The target is a HEPN domain-containing protein from the FCB group.

Target sequence: MLVRQWISRAENDLLHVRNTLAAQEIPWDTICFHSQQAAEKYLKAVLVFYAQPVPRTHDLEHLLGMVGQWIPQIQAQREALRWLTTFAVASRYPVETVEVADEPQGRRSLDIAQAIRRDCRAYLMELEPTLFDQSTAPPASCPSSSA

Starting minibinder sequence: SQEEVEAKRIAADRFVLAVEHAERKNRQGAKDAEAEGLPPTAKRLFTDEMVANLKQQAIDALGEYAEAVRRNQ

Modelled complex:
Amino acid sequence: MLVRQWISRAENDLLHVRNTLAAQEIPWDTICFHSQQAAEKYLKAVLVFYAQPVPRTHDLEHLLGMVGQWIPQIQAQREALRWLTTFAVASRYPVETVEVADEPQGRRSLDIAQAIRRDCRAYLMELEPTLFDQSTAPPASCPSSSA
Amino acid sequence: SQEEVEAKRIAADRFVLAVEHAERKNRQGAKDAEAEGLPPTAKRLFTDEMVANLKQQAIDALGEYAEAVRRNQ
């Protein structure tokens, strides 16, 4: 059950991205943030699946190091995940030399999150397809949660 | 408790499936490599060390399950 909750919260982050992309004015920093959150939650879902401790971290490279033993193809995303991690904290530094995220950064962030989503879902679907049974899916309005 | 036994059984099953998954992916990688005229390891996802570590995880989880069964007899 807890695995499904992490997946559902990751999907809520991607729902936020989709809704934000439909807006007339797109806050690309919001796209980057929720993309980072979705990737983080998918990696954490795999840890929970194996009853591993879930670190209270936003560091996607650290989470990748833990998950890569089961899903080694995601190791190719190491540099991308290191880059995406910066958007978990970048909103804390609206400094004069670092601008808000732009469209290329937002689109790259989403592409990375969707690649992680694809690999984590394919892996979990192969091992335990009932995690994706619609009759057991949490409600769409689940409260957000993160480490 | 029977909840503990069931939780340990589920965990053990998942680690066994992880081993089976890794071995299946390696077999598929070897078949794909052969079809492309490449060395059999060219598309291998799991190294021998990775498979050994997954097997150890499964062994450990099965041991935890067996101990839980004994405690709850």
């Amino acid at each position: 059950m807890l695995v499904r909750q992490w997946i559902s919260r990751a999907e809520n982050d991607l729902l936020h991205v989709r809704n934000t992309l439909a807006a007339q004015e797109i806050p690309w920093d919001t796209i980057c943030f929720h993309s980072q959150q979705a990737a983080e939650k998918y990696l954490k879902a795999v840890l929970v699946f194996y009853a591993q401790p879930v670190p209270r971290t936003h560091d996607l490279e650290h989470l990748l190091g833990m998950v890569g033993q089961w899903i080694p193809q995601i190791q190719a995303q190491r540099e991308a995940l290191r880059w995406l991690t910066t958007f978990a904290v970048a909103s804390r530094y609206p400094v004069e030399t670092v601008e808000v995220a732009d469209e290329p950064q937002g689109r790259r962030s989403l592409d990375i999150a969707q690649a992680i989503r694809r690999d984590c879902r394919a892996y979990l679907m192969e091992l335990e397809p009932t995690l994706f049974d619609q009759s057991t899916a949490p409600p769409a309005s689940c409260p957000s949660s993160s480490a | 408790s029977q909840e503990e036994v069931e939780a340990k059984r589920i965990a053990a099953d998942r680690f066994v499936l992880a081993v089976e998954h890794a071995e299946r992916k390696n077999r598929q990688g070897a078949k794909d490599a052969e079809a492309e005229g490449l060395p059999p390891t060219a598309k291998r996802l799991f190294t021998d060390e990775m498979v050994a570590n997954l097997k150890q995880q499964a062994i450990d989880a099965l041991g935890e399950y067996a101990e839980a069964v004994r405690r709850n007899q």

All structures and outcomes here are computed rather than measured, so read every effect on binding as a prediction.

## Mutant 1: Phe15Gln and Phe46Tyr

The binder takes Phe15Gln in helix 1 and Phe46Tyr in the loop, and predicted binding stays about the same. Gln15 still lies against target Tyr50 and adds a hydrogen bond to target Trp70. Tyr46 keeps the old ring's packing against target Trp70 and Pro72 and gains a hydrogen bond to the Trp70 backbone. Binder Gln57, however, loses its own bond to that tryptophan, which may offset the gains. The starting design remains the best design so far.

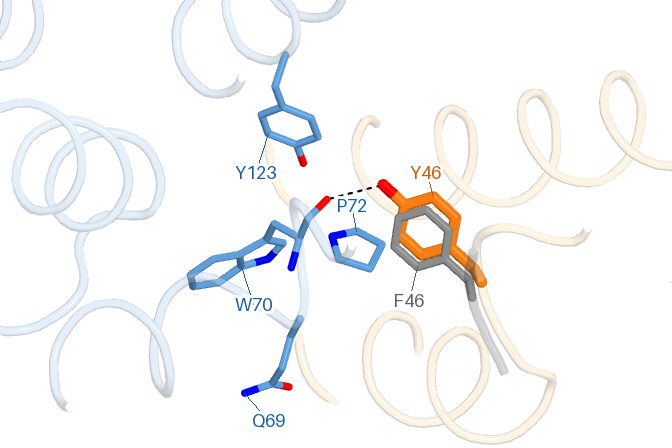
Phe46Tyr, with the old side chain in gray, the new one in orange, and target Gln69, Trp70, Pro72 and Tyr123 in blue. These views use one predicted model apiece and draw its polar contacts as dashes; a bond that most other predictions lack is treated as absent in the text.

## Mutant 2: Arg14Glu and Phe46Gln

With Arg14Glu in helix 1 and Phe46Gln in the loop, the design is expected to be a far weaker binder. The model cannot place it reliably, so only the old contacts offer clues. Binder Arg14 packs against target Phe49 and Tyr50, hydrogen-bonds to the Phe49 backbone and forms a salt bridge with target Glu128. A glutamate would probably repel Glu128, while glutamine removes the loop's aromatic ring. Neither mutation is kept.

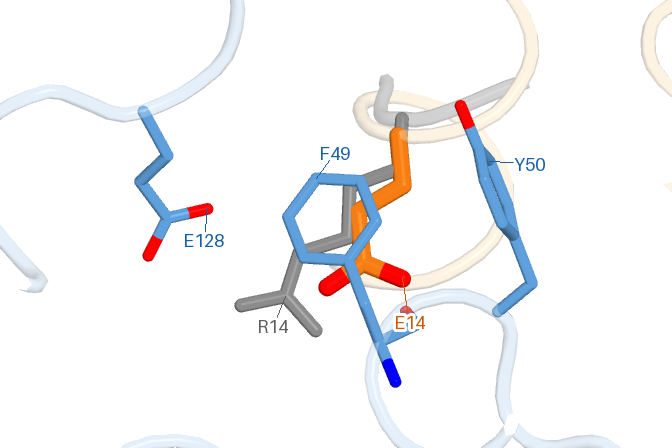
Arg14Glu laid onto the earlier design's pose, with target Phe49, Tyr50 and Glu128.

## Mutant 3: Arg14Tyr and Arg24Leu

Arg14Tyr and Arg24Leu, both in helix 1, send computed binding sharply down, and no dependable bound arrangement emerges. In the starting design, binder Arg14 pairs with target Glu128 and binder Arg24 with target Glu126. Neither replacement is charged, so the loss of those salt bridges is a plausible cause, though their shares cannot be separated. Both arginines stay.

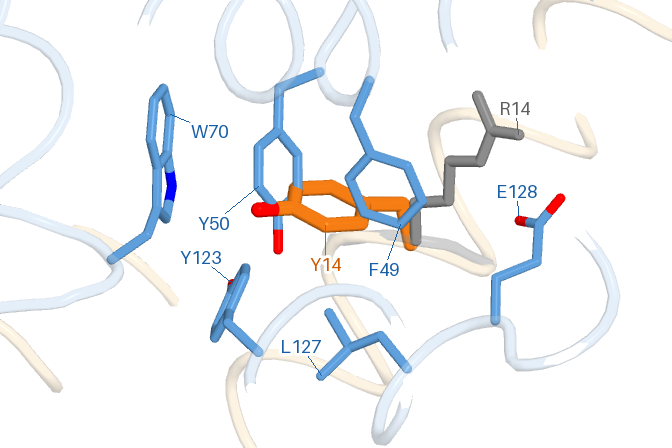
Arg14Tyr overlaid on the earlier design's pose, among target residues including Phe49, Tyr50 and Glu128.

## Mutant 4: Ala18Met and Phe46Leu

Combining Ala18Met in helix 1 with Phe46Leu in the loop makes the design much less likely to bind, by the model. Its position on the target is uncertain. Binder Ala18 originally sits against target Tyr50, and a spot that fits a methyl group may have no room for methionine. Leucine also lacks the flat face that binder Phe46 offers target Trp70 and Pro72. The pair is dropped.

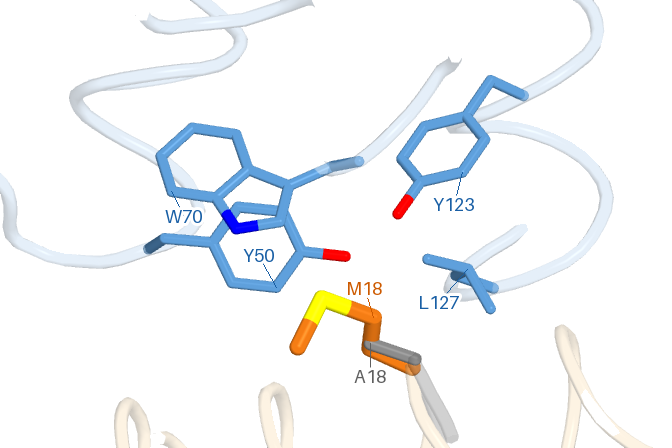
Ala18Met with target Tyr50, Trp70, Tyr123 and Leu127.

## Mutant 5: Leu17Val and Arg24Tyr

After Leu17Val and Arg24Tyr in helix 1, predicted binding is weaker. Val17 still touches target Leu127, as leucine does. Tyr24 gives up the salt bridge to target Glu126 and finds no lasting partner, and binder Phe46 slips off target Trp70. The missing charge pair may explain the decline, but the shorter valine, which suits helices less well, could contribute. The starting design stands.

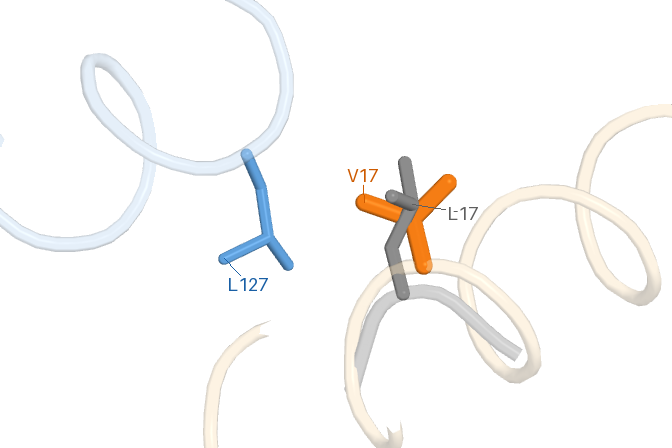
Leu17Val beside target Leu127.

## Mutant 6: Phe46Leu

On its own, the loop mutation Phe46Leu is expected to hurt. Leucine reaches target Pro72 but no longer target Trp70. Elsewhere, binder His21 shifts its packing from target Tyr123 to Glu126, and binder Arg24 loses its salt bridge. Being hydrophobic is apparently not enough at position 46, where a broad ring seems to fit better. The drop is smaller than in mutant 4, suggesting that Ala18Met adds harm there. Phe46Leu is not kept.

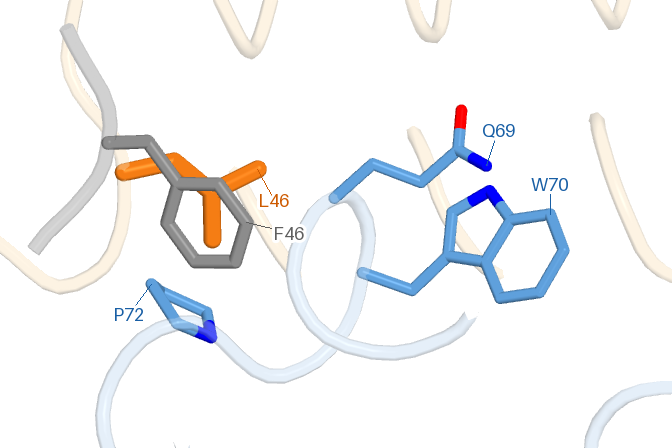
Phe46Leu with target Gln69, Trp70 and Pro72.

## Mutant 7: Arg14Leu and Met50Phe

Arg14Leu in helix 1 comes with Met50Phe in helix 2, and computed binding falls steeply. The model settles on no trustworthy complex. Leucine cannot reproduce the arginine's salt bridge to target Glu128 or its hydrogen bond to the target backbone. Binder Met50 normally rests against target Gln69 and Pro72, where a rigid ring may fit less well than a flexible chain. Either mutation could be responsible, and both are discarded.

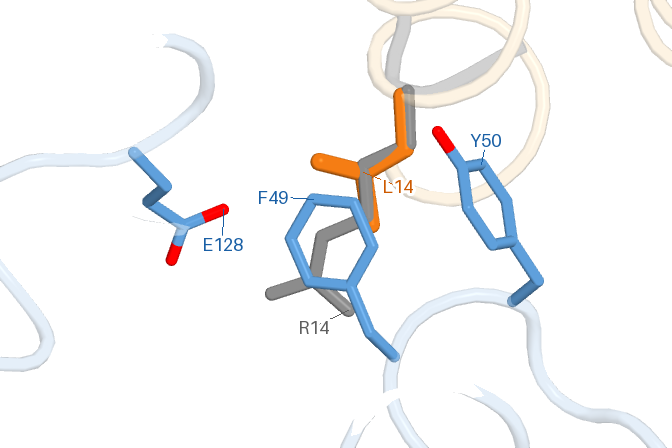
Arg14Leu placed on the earlier design's pose, with target Phe49, Tyr50 and Glu128.

## Mutant 8: Phe46Asn

Phe46Asn in the loop leaves predicted binding far weaker. Where phenylalanine covers target Trp70 and Pro72, asparagine only grazes the proline. Binder Met50 also comes away from target Gln69, and binder His21 again trades packing against target Tyr123 for Glu126. The decline from phenylalanine to leucine to asparagine suggests that this patch needs a large, mostly nonpolar surface. Phe46 stays.

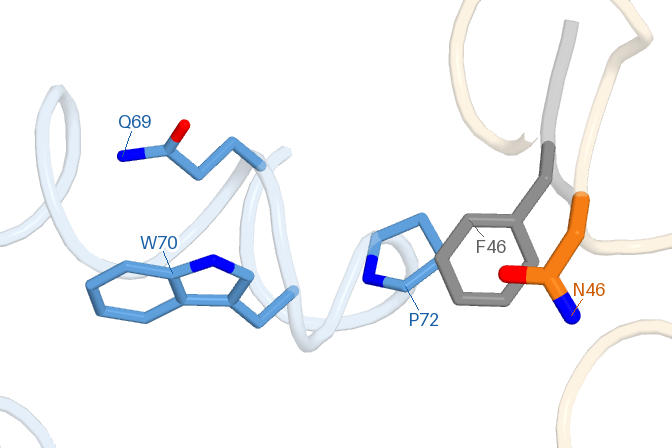
Phe46Asn with target Gln69, Trp70 and Pro72.

## Mutant 9: His21Phe

His21Phe in helix 1 is expected to make little difference. Histidine packs against target Tyr123 and Leu127 and hydrogen-bonds to target Glu126. Phenylalanine cannot form that bond but lies against all of these residues, so ring packing seems able to make up for it. The mutation is not carried forward.

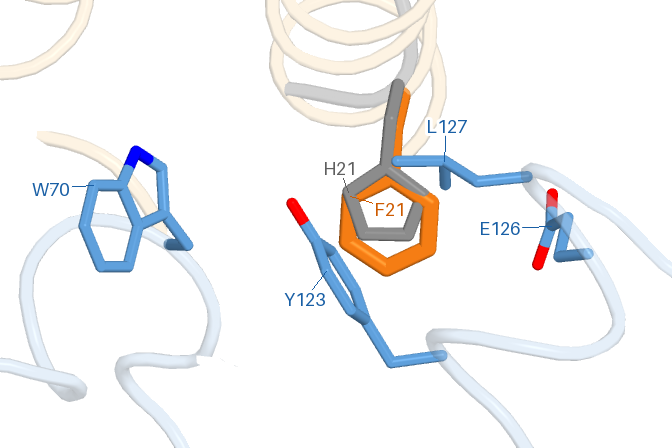
His21Phe with target Trp70, Tyr123, Glu126 and Leu127.

## Mutant 10: Phe15Arg and Leu17Phe

The mutant carrying Phe15Arg and Leu17Phe in helix 1 is expected to be a weaker binder. Arg15 keeps the contact with target Tyr50 and adds a hydrogen bond to its backbone, while Phe17 still meets target Leu127. Yet binder Arg14 stops packing against target Tyr50, and binder Gln57 loses its bond to target Trp70. The new bond may not repay the disturbance to existing contacts. Neither mutation is adopted.

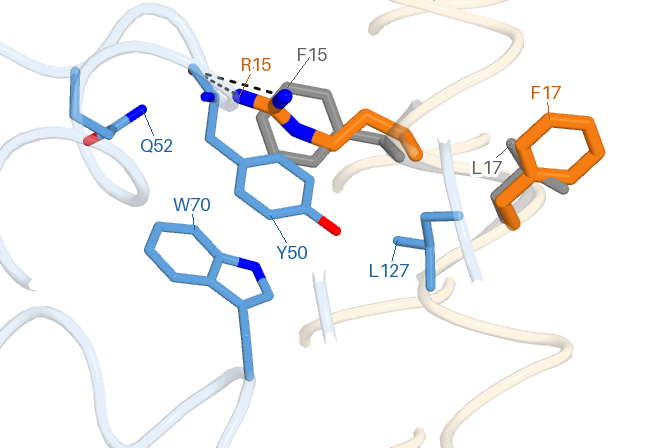
Phe15Arg and Leu17Phe with target Tyr50, Gln52, Trp70 and Leu127.

## Mutant 11: Phe46Tyr and Asn53Gln

When Phe46Tyr in the loop is paired with Asn53Gln in helix 2, computed binding goes up. Tyr46 preserves the packing against target Trp70 and Pro72 and hydrogen-bonds to the Trp70 backbone, presumably through its hydroxyl. Binder His21 gains packing against target Glu126, and unlike in mutant 1, binder Gln57 keeps its bond to target Trp70.

Binder position 53 has no persistent target contact before or after. The contacts therefore point toward the tyrosine, but no mutant tests either mutation alone, so the gain belongs to the pair. This becomes the best design so far, with both carried forward.

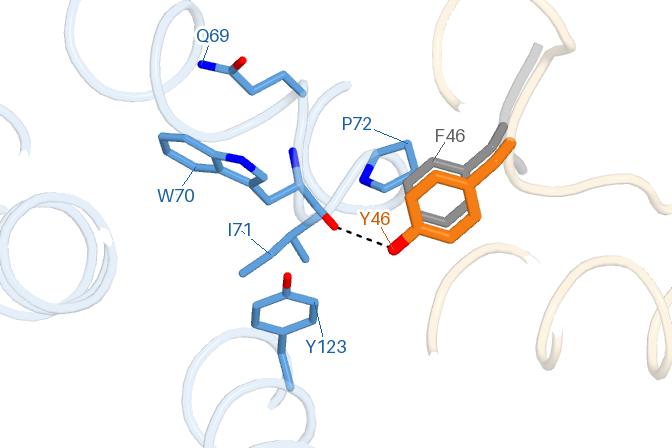
Phe46Tyr with target Gln69, Trp70, Ile71, Pro72 and Tyr123.

## Mutant 12: His21Tyr and Met50Asp

Adding His21Tyr in helix 1 and Met50Asp in helix 2 is expected to hurt badly, and the model finds no convincing way to seat the binder. Aspartate puts a short, charged group where methionine packs against target Gln69 and Pro72, probably at a cost in lost packing and shed water. Binder position 21 tolerates phenylalanine, which casts more suspicion on Asp50, although tyrosine's hydroxyl could crowd target Tyr123, Glu126 or Leu127. Both mutations are dropped.

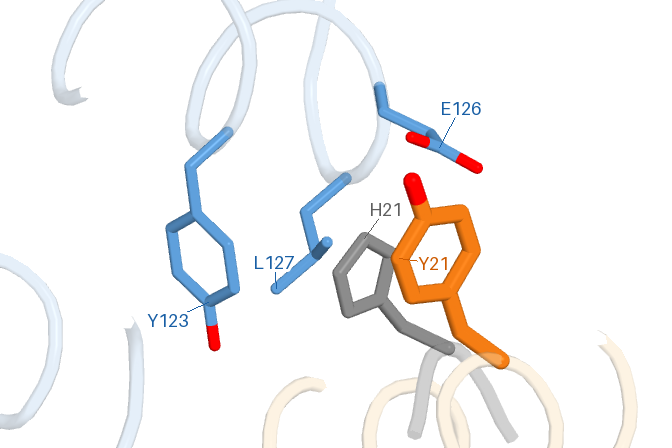
His21Tyr superimposed on the earlier design's pose, with target Tyr123, Glu126 and Leu127.

## Mutant 13: Gly63Glu

Gly63Glu in helix 2 leaves computed binding essentially level. Neither residue holds a contact with the target. Glutamate generally suits a helix better than glycine, but no benefit shows here, and mutant 11 remains the best design so far.

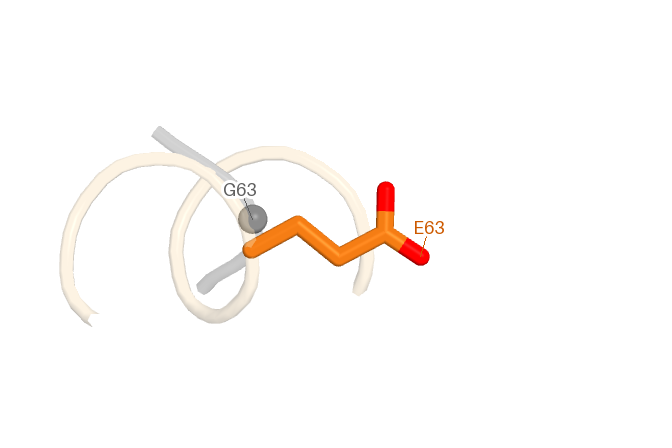
Gly63Glu, with no target residue near enough to be drawn.

## Mutant 14: Lys25Tyr and Tyr46Ile

With Lys25Tyr in helix 1 and Tyr46Ile in the loop, the design is far less likely to bind, by the model. Its placement is too uncertain to read new contacts. Tyr25 cannot replace the lysine's salt bridge to target Glu126. Ile46 has neither the ring that covers target Trp70 and Pro72 nor a hydroxyl for the Trp70 backbone. That fits the earlier losses at position 46, though this pair does not isolate the cause. Neither mutation is retained.

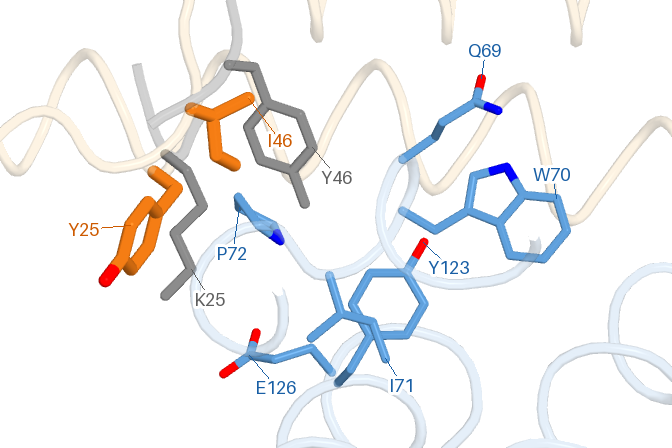
Tyr46Ile and Lys25Tyr with target residues including Trp70, Pro72 and Glu126.

## Mutant 15: Ala11Leu

Ala11Leu in helix 1 makes predicted binding stronger. Alanine has no regular contact with the target, whereas leucine reaches target Tyr50 and Ala51, probably extending the buried hydrophobic surface. Binder Leu45 also picks up target Gln73. The salt bridge from binder Lys25 to target Glu126 disappears, suggesting that it is dispensable here. Leu11 is carried forward, and this mutant is now the best design so far.

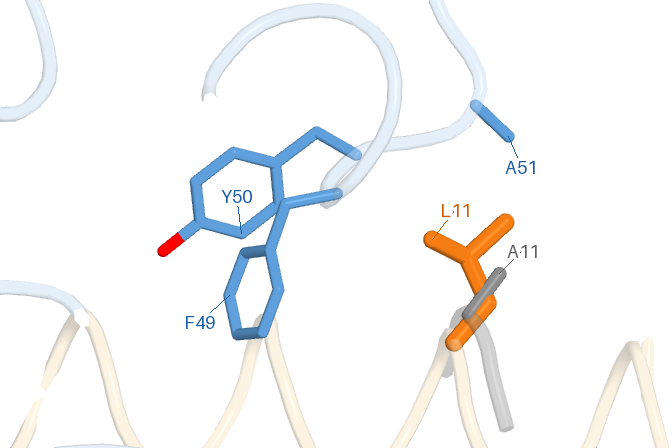
Ala11Leu with target Phe49, Tyr50 and Ala51.

## Mutant 16: Leu17Lys

With Leu17Lys in helix 1, the design is about as likely to bind as before, by the model. Lysine packs against target Leu127 as leucine does, perhaps using its hydrocarbon stem while the charged tip stays in water. Leu17 is retained.

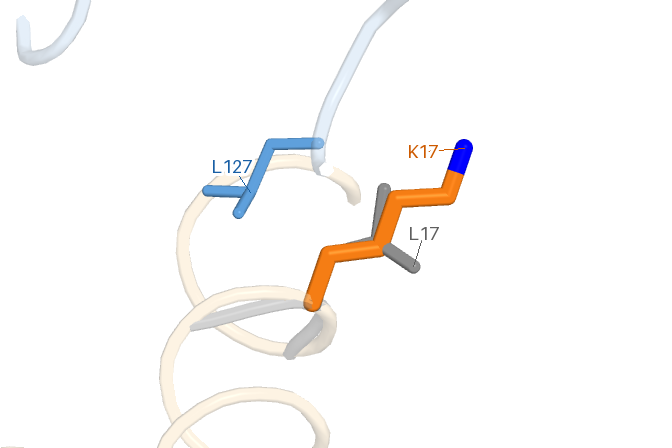
Leu17Lys beside target Leu127.

## Mutant 17: Gln53Arg

Gln53Arg in helix 2 brings no clear change in predicted binding. Neither side chain engages the target consistently, so the added charge seems to have no partner there. Gln53 stays.

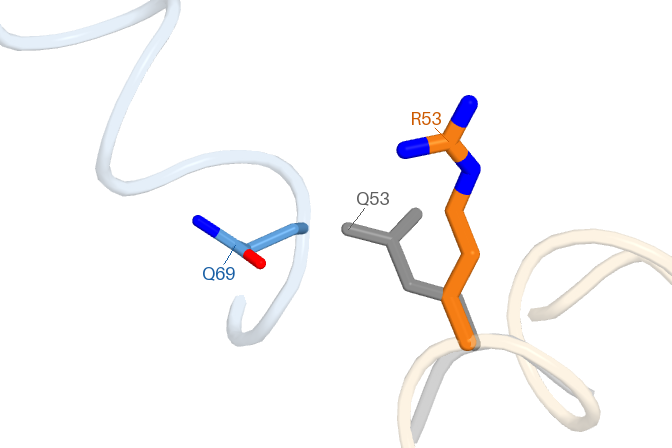
Gln53Arg with target Gln69.

## Final design

The best design overall is mutant 15, which carries Ala11Leu, Phe46Tyr and Asn53Gln. It is expected to be a much stronger binder than the starting design, and the model is confident about its interface.

Final sequence: SQEEVEAKRILADRFVLAVEHAERKNRQGAKDAEAEGLPPTAKRLYTDEMVAQLKQQAIDALGEYAEAVRRNQ

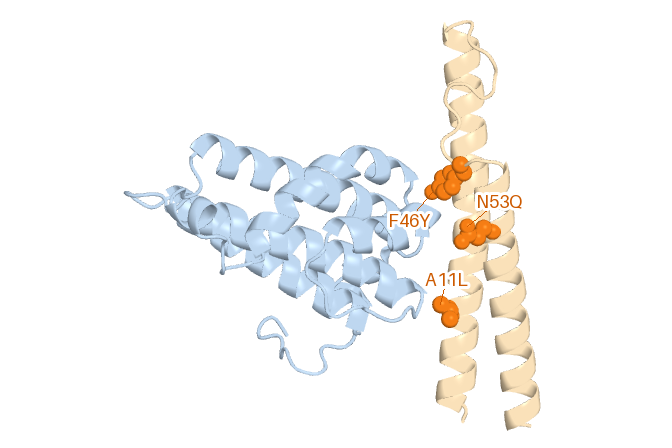
The whole final complex, with the target in pale blue, the binder in pale orange, and the side chains from Ala11Leu, Phe46Tyr and Asn53Gln as orange spheres.

## What this target wants

The predictions favor an aromatic ring at binder position 46, lying against target Trp70 and Pro72. Tyrosine there adds a hydrogen bond to the target backbone, though its benefit is seen only alongside Asn53Gln. Around it, the favored design keeps nonpolar Leu45 and Met50 against target Pro72, and polar Gln57 bonded to target Gln69 and Trp70.

On helix 1, the predictions favor covering target Tyr50 with binder Leu11, Phe15 and a small Ala18, and leucine at 11 is the one gain traced to a single mutation. Binder Arg14 combines packing, a hydrogen bond to the target backbone and a salt bridge to target Glu128. Every mutant lacking it is predicted to bind far more weakly, though each also carries a second mutation. Further along, histidine or phenylalanine at binder position 21 suits target Tyr123 and Leu127, and a positive charge at binder position 24 appears useful opposite target Glu126. Binder position 17 accepts leucine or lysine, while the Gln53Arg and Gly63Glu mutations change little.

The predictions argue most directly against a smaller, nonaromatic side chain at binder position 46, especially a polar one. On the less certain evidence of paired mutations, they also favor keeping Arg14 and Arg24, avoiding bulk at 18, and keeping aspartate and phenylalanine out of position 50.